The target was a DUF4430 domain-containing protein from Entelegynae, possibly a single domain of it.

Target sequence: MRVQYSLNIGDEKDIVHTIFLRVPGNITVFEVMQLAQDADAKYKFQGKKMREQLLIYDIAGITNDFEDGKFWLLYVGKDAESMRYTNESPDKIALQDGTHIVMWYKKAHI

Starting nanobody, numbered sequentially along the chain: EVQLVESGGGVVQPGGSLRLSCVASRINYNPILVAWYRQTPGNQRDWLATIDFFGNTKYADSVKGRFTVSRDNAKNTVYLQMNSLRPEDTALYYCRDLVLDYWGQGTLVTVSS

A model of the two together, with the target as the first chain:
């Protein structure tokens, strides 16, 4: 199964990093993120699990910023027009072949 | 479809207290950033308080010290504890998911002597 995983940094995608992975079938977004960080330290992340929810709050040393309203937001889809935000826990999101995963550090609506 | 549902509104005397709840309608929906607003007829919605997934909070000056926002991530619920209520707090209260820009339907709070 082939997946694409991108980091978008900034509201205007000021910095974009992309990794292409060949992964086993029946794996989750979280497992792709683990494989990515093992392959390239640029994808190193920190998460916190609260009961049944895993929140990713730091990637590549860039941390969620409550004061400035900037957060790592998860998008999943097949292409740029099909990307959808999800707040589901990454360890519960199953993937299909050719899925694009985007973690996007941007301002929320305030 | 994801929905936010406010509850806990009602009629209360001045100086009284109420606790509002904002519940997400879907299992596994857990909003990262939630705010409370209120609205009186003919006016725009006023921001009151914001809370993130980790429990960081901030408040409008008009309610600081009287209102407390909190959350229980296991129940997908955000609360607004309102103490020392005044007639000027009478309004329709909304929660809002600030990432999705989605509003609940509102719950009415009436503070009357």
């Amino acid at each position: 199964m082939r997946v694409q995983y991108s980091l978008n940094i900034g509201d205007e995608k000021d910095i974009v990093h992309t990794i292409f992975l060949r992964v086993p079938g029946n794996i989750t977004v979280f497992e792709v993120m683990q494989l990515a960080q093992d392959a390239d330290a640029k994808y190193k992340f920190q998460g916190k699990k609260m009961r049944e929810q895993l929140l990713i709050y730091d990637i590549a040393g860039i941390t969620n910023d409550f004061e400035d309203g900037k957060f790592w937001l998860l998008y999943v889809g097949k292409d740029a027009e099909s990307m959808r935000y999800t707040n589901e826990s990454p360890d519960k999101i199953a993937l299909q072949d050719g899925t694009h995963i985007v973690m996007w550090y941007k301002k929320a609506h305030i | 479809e994801v929905q936010l549902v406010e509850s806990g509104g009602g009629v209360v005397q001045p100086g009284g207290s109420l606790r509002l709840s904002c519940v997400a309608s879907r299992i596994n929906y857990n909003p990262i950033l939630v705010a409370w607003y209120r609205q009186t007829p003919g006016n725009q919605r006023d921001w009151l308080a914001t809370i993130d997934f980790f429990g960081n909070t901030k408040y409008a000056d008009s309610v600081k010290g009287r209102f407390t926002v909190s959350r229980d991530n296991a129940k997908n619920t955000v609360y607004l504890q309102m103490n020392s209520l005044r007639p000027e707090d009478t309004a329709l209260y909304y929660c809002r998911d600030l990432v999705l820009d989605y509003w609940g339907q509102g719950t009415l709070v009436t503070v009357s002597s």

All structures here were modelled, and whether a swap strengthened, weakened or maintained binding was decided by computation, not measurement.

## Step 1: D52R

D52R, in CDR2, was predicted to be severely damaging. The aspartate had rested against the target's F66 and F71, whereas the arginine variant could not be placed reliably. Target F66 lies in an acidic loop, so a positive charge might have seemed suitable, but the long side chain probably lacked room. The swap was dropped.

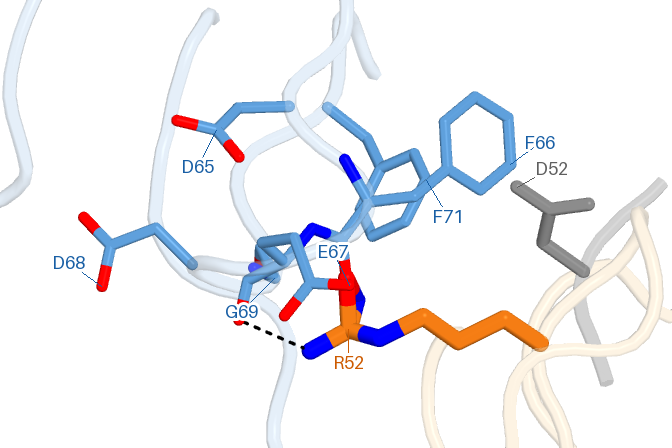
D52R near target F66, E67 and F71, with the old side chain gray, the new one orange and target residues blue. Throughout, dashed lines are the polar contacts of just the one model drawn; the text counts only contacts that most of the models share.

## Step 2: L98T

The CDR3 swap L98T was predicted to be tolerated. Leucine had formed a backbone-to-backbone hydrogen bond with target H109; threonine also bonded to that residue's backbone and lay against it. Binder T50 picked up target I110, while binder D101 lost H109. With no net gain, leucine stayed.

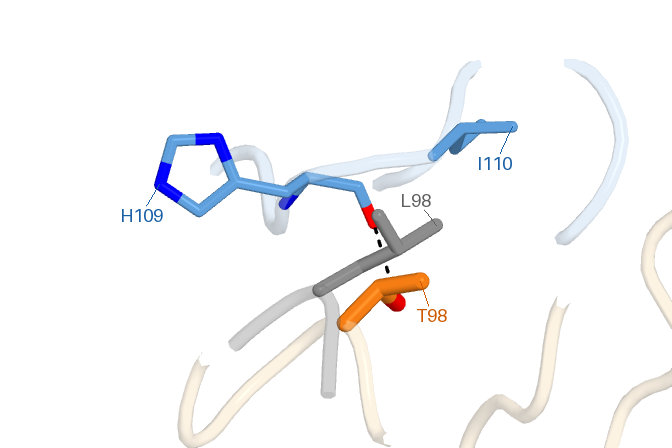
L98T beside target H109 and I110.

## Step 3: N56D

N56D, in CDR2, ranked worse and was discarded. The asparagine had leaned on target F66, and the variant had no trustworthy pose. Since the two side chains are similar in shape, the likely problem was a negative charge beside an aromatic ring in an already acidic loop.

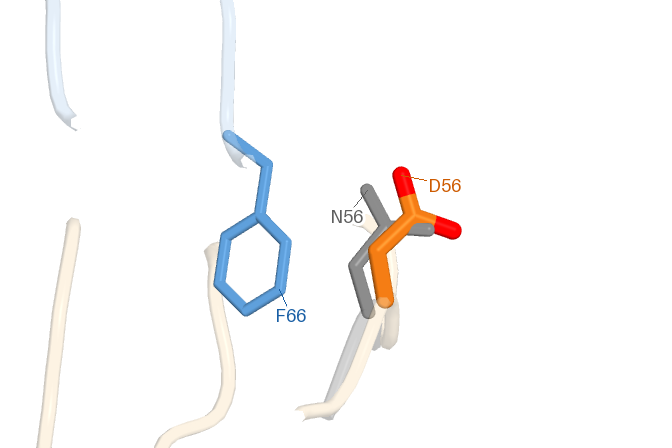
N56D beside target F66.

## Step 4: N28S

In CDR1, N28S was predicted to be harmless. Asparagine had only grazed the target's Q53, N87, E88 and K92, and the shorter serine grazed just Q53. Such glancing contacts apparently contributed little. The working design kept N28.

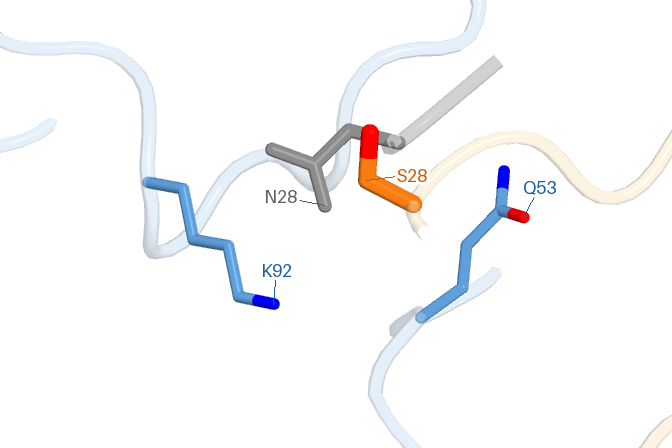
N28S with target Q53 and K92.

## Step 5: T50V

The ranking hardly moved with T50V, in CDR2. Valine, which has a methyl in place of threonine's hydroxyl, met target F66 just as threonine had, suggesting that the hydroxyl was dispensable. A salt bridge appeared between binder K58 and target E67 without any evident benefit, and the swap was not adopted.

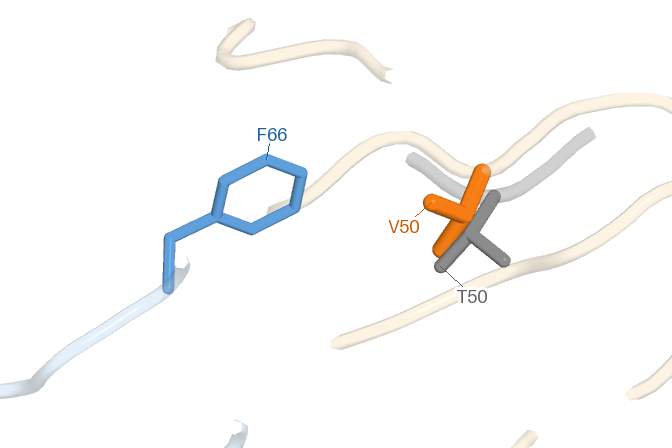
T50V beside target F66.

## Step 6: D101V

D101V, in CDR3, was predicted to leave binding essentially unchanged. The aspartate had touched target H109, while valine found no consistent partner. That contact therefore seemed expendable, though the working design retained D101.

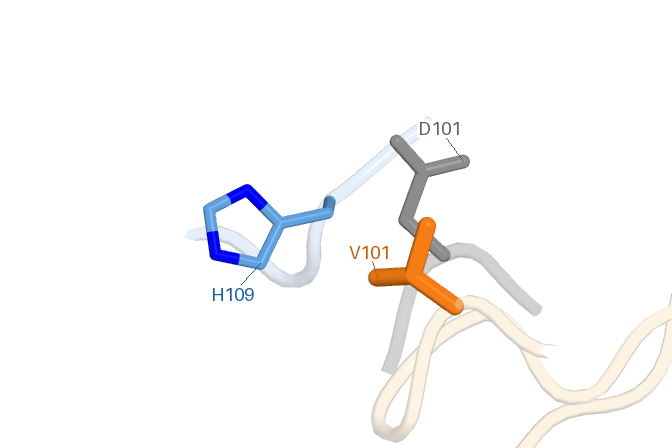
D101V near target H109.

## Step 7: T57I

T57I, in CDR2, was predicted to be tolerated but was not carried forward. Both side chains merely brushed target F66, so the added hydrophobic bulk found little use. The salt bridge from binder K58 to target E67 reappeared, and binder D101 lost touch with target H109.

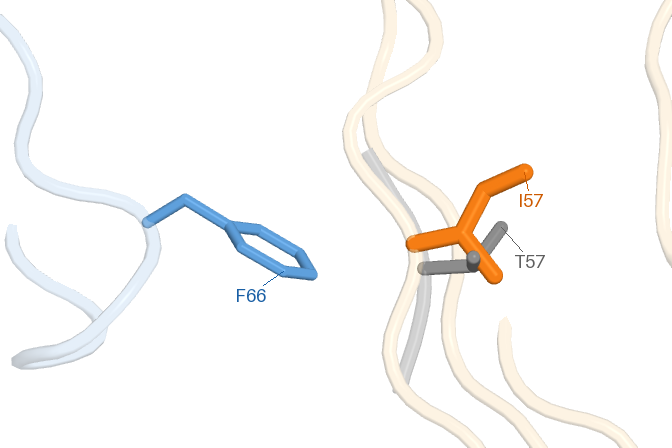
T57I near target F66.

## Step 8: L98N

With L98N, the design ranked about level. Asparagine preserved leucine's main-chain hydrogen bond to target H109. Because that bond uses no side-chain atoms, a polar residue of similar size could plausibly serve equally well. Leucine remained.

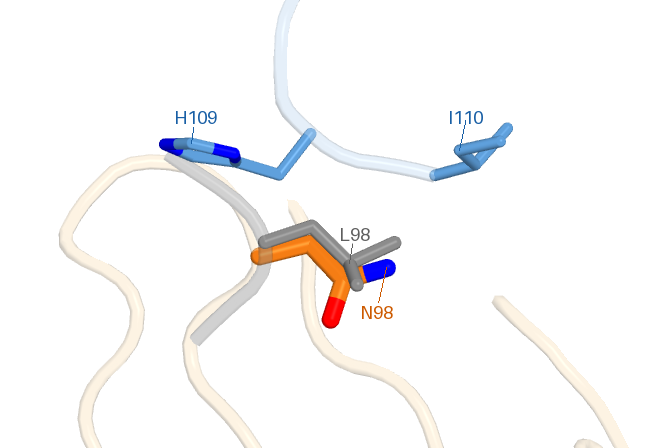
L98N beside target H109 and I110.

## Step 9: K58F

K58F, in CDR2, was predicted to diminish binding and was rejected. Lysine had lain against target F66, but no dependable pose emerged with phenylalanine. A rigid ring may have fitted less well than the flexible chain, and it also removed a positive charge near target E67.

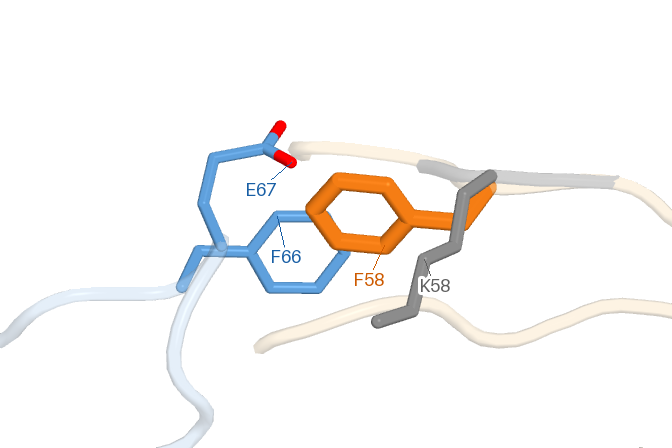
K58F laid onto the earlier design's pose, with target F66 and E67.

## Step 10: L100I

The CDR3 swap L100I was predicted to be advantageous and entered the working design. Isoleucine contacted target Y85, as leucine had, and binder N30 gained a hydrogen bond to target Q53. Branching closer to the backbone may have steadied CDR3 or suited the tyrosine ring, although the local contacts did not reveal why it helped.

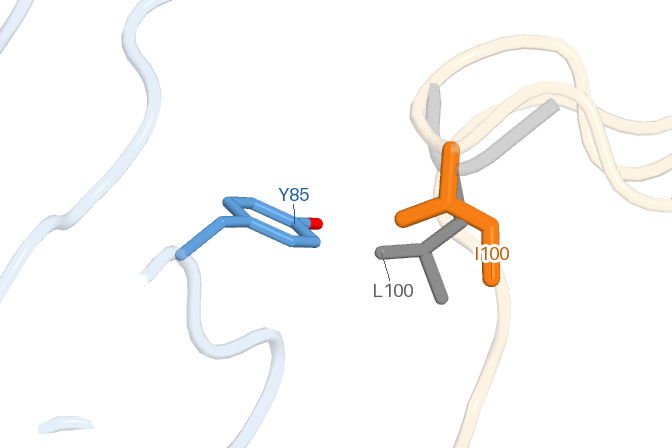
L100I beside target Y85.

## Step 11: L98M

L98M was predicted to be harmless. The backbone hydrogen bond to target H109 survived, while the packing shifted from H109 with leucine to target I110 with methionine. The trade appeared even, and the working design was left alone.

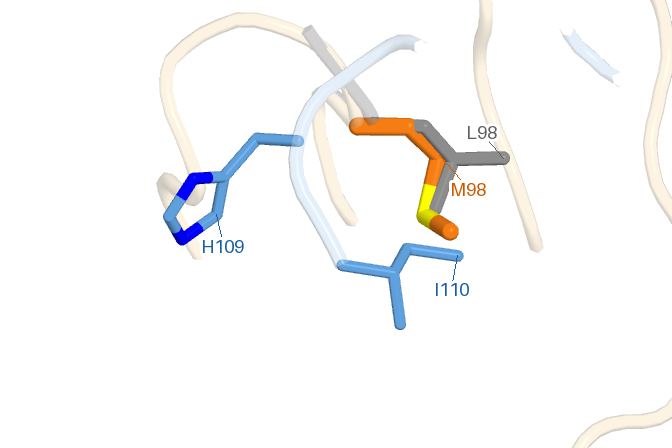
L98M beside target H109 and I110.

## Step 12: Y29S

Y29S, in CDR1, was predicted to boost binding greatly and was kept. Tyrosine had simply rested on target N87. Serine maintained that contact and added hydrogen bonds from its backbone to target Q53 and N87, although binder N30 no longer nestled against Q53. Removing the bulky ring probably let the CDR1 main chain settle against these polar side chains.

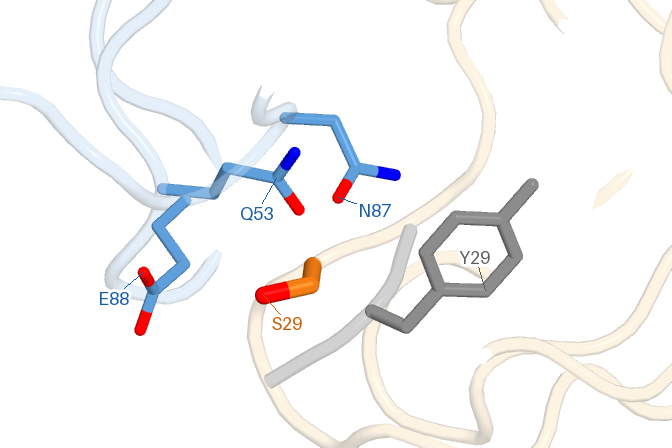
Y29S with target Q53, N87 and E88.

## Step 13: N30D

Next door in CDR1, N30D was predicted to be harmful. Both residues hydrogen-bonded through their backbones to target Q53 and N87, but only asparagine added a side-chain bond to Q53. Its amide can donate a hydrogen bond, which a charged aspartate cannot, and this may explain the loss. N30 was retained.

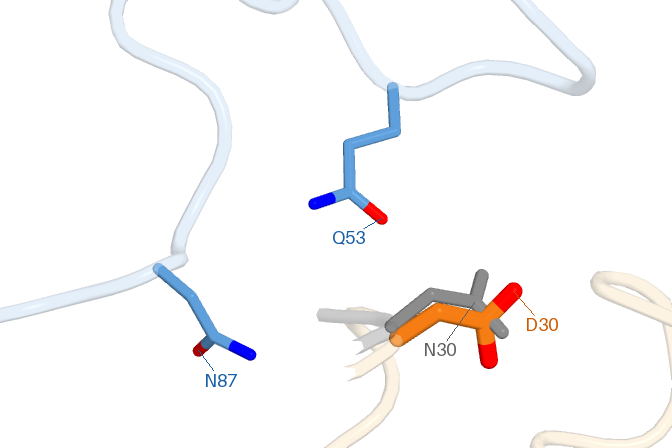
N30D with target Q53 and N87.

## Step 14: L98A

L98A ranked neither better nor worse. Alanine gave up leucine's packing against target H109 but held the backbone hydrogen bond, and binder R96 came into contact with H109. The leucine side chain thus seemed to supply little that was essential. The swap was not taken up.

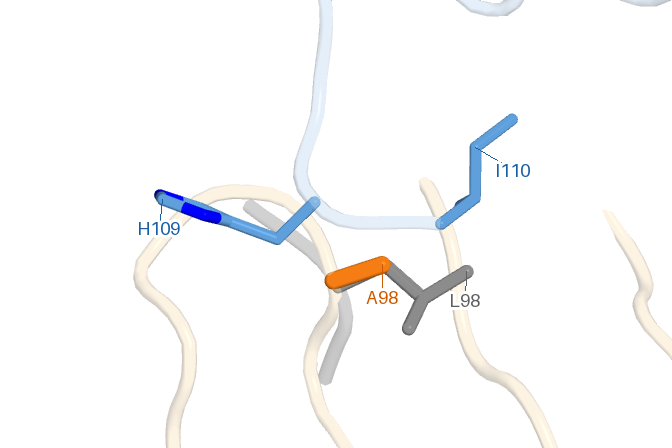
L98A beside target H109 and I110.

## Step 15: V99I

V99I, in CDR3, was predicted to be helpful and joined the working design. Like valine, isoleucine sat against the target's L73 and Y85, and its extra carbon probably filled that hydrophobic patch more completely. Binder R96 also gained a hydrogen bond to the backbone of target I110.

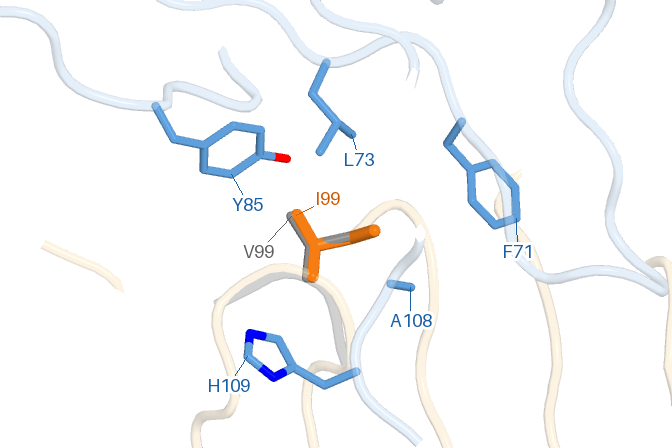
V99I among target F71, L73, Y85 and H109.

## Step 16: N56A

N56A was predicted to be tolerated, and asparagine was kept. Alanine still reached target F66, so the amide appeared unnecessary. Although the working design had changed since N56D, this supported the idea that the earlier penalty came from adding a charge.

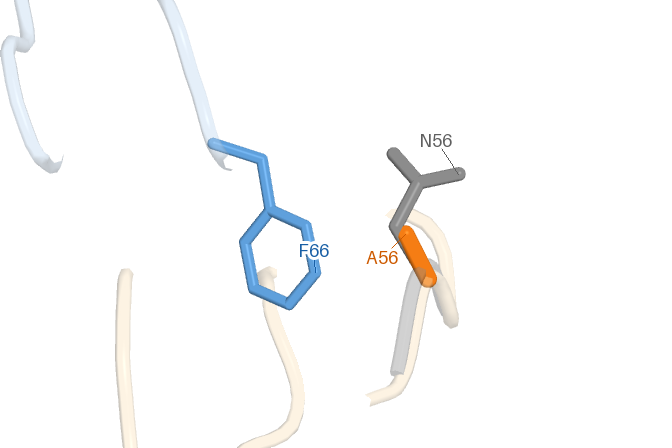
N56A beside target F66.

## Step 17: L98Y

L98Y ranked far worse and was discarded. Tyrosine touched target I110, but the backbone hydrogen bond to target H109 disappeared, as did the bond from binder R96 to the I110 backbone. Threonine, asparagine, methionine and alanine had all been accommodated here, so the large ring probably pushed CDR3 out of line with the target's tail.

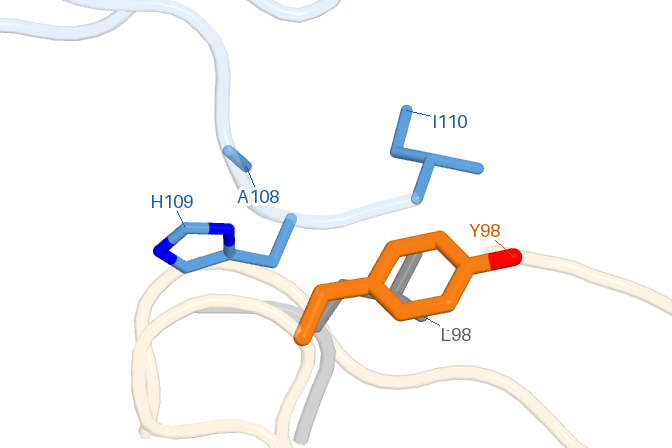
L98Y with target A108, H109 and I110.

## The resulting design

The best design combined L100I, Y29S and V99I. It ranked far better than the starting nanobody, and its interface was predicted with confidence.

Final sequence: EVQLVESGGGVVQPGGSLRLSCVASRINSNPILVAWYRQTPGNQRDWLATIDFFGNTKYADSVKGRFTVSRDNAKNTVYLQMNSLRPEDTALYYCRDLIIDYWGQGTLVTVSS

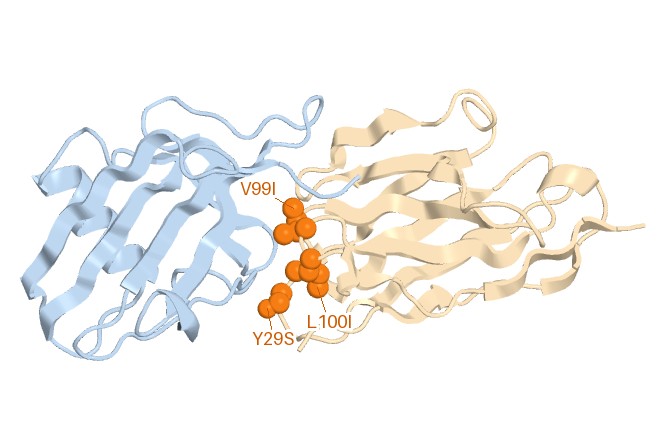
The whole final complex, with the target pale blue, the binder pale orange and side chains that differ from the start as orange spheres.

## What the target wanted

The predictions favored a binder that covered the target's hydrophobic surface while hydrogen-bonding to the neighboring loops. Binder I32, L33, F53 and F54 together covered target K48, M50, L55, Y57, F66 and F71, and framework A74 touched target R51. None of these binder residues was swapped, so their importance was inferred from contacts alone.

Around target F66, the models favored compact side chains: threonine or valine at binder position 50, aspartate over arginine at 52, and a neutral asparagine or alanine at 56. At 58, flexible lysine was preferred to phenylalanine. Facing target Q53 and N87, they favored a small serine at binder position 29 and an asparagine at 30, offering backbone hydrogen bonds and an amide.

In CDR3, isoleucine was preferred at both 99 and 100, against the patch formed by target L73 and Y85. Position 98 accepted varied non-aromatic side chains, each of which kept a hydrogen bond to the backbone of target H109, while binder R96 reached the backbone of target I110. Binder positions 28, 57 and 101 were indifferent to the swaps tried.

The predictions argued for avoiding tyrosine at binder positions 29 and 98, arginine at 52, phenylalanine at 58, and aspartate at 30 or 56.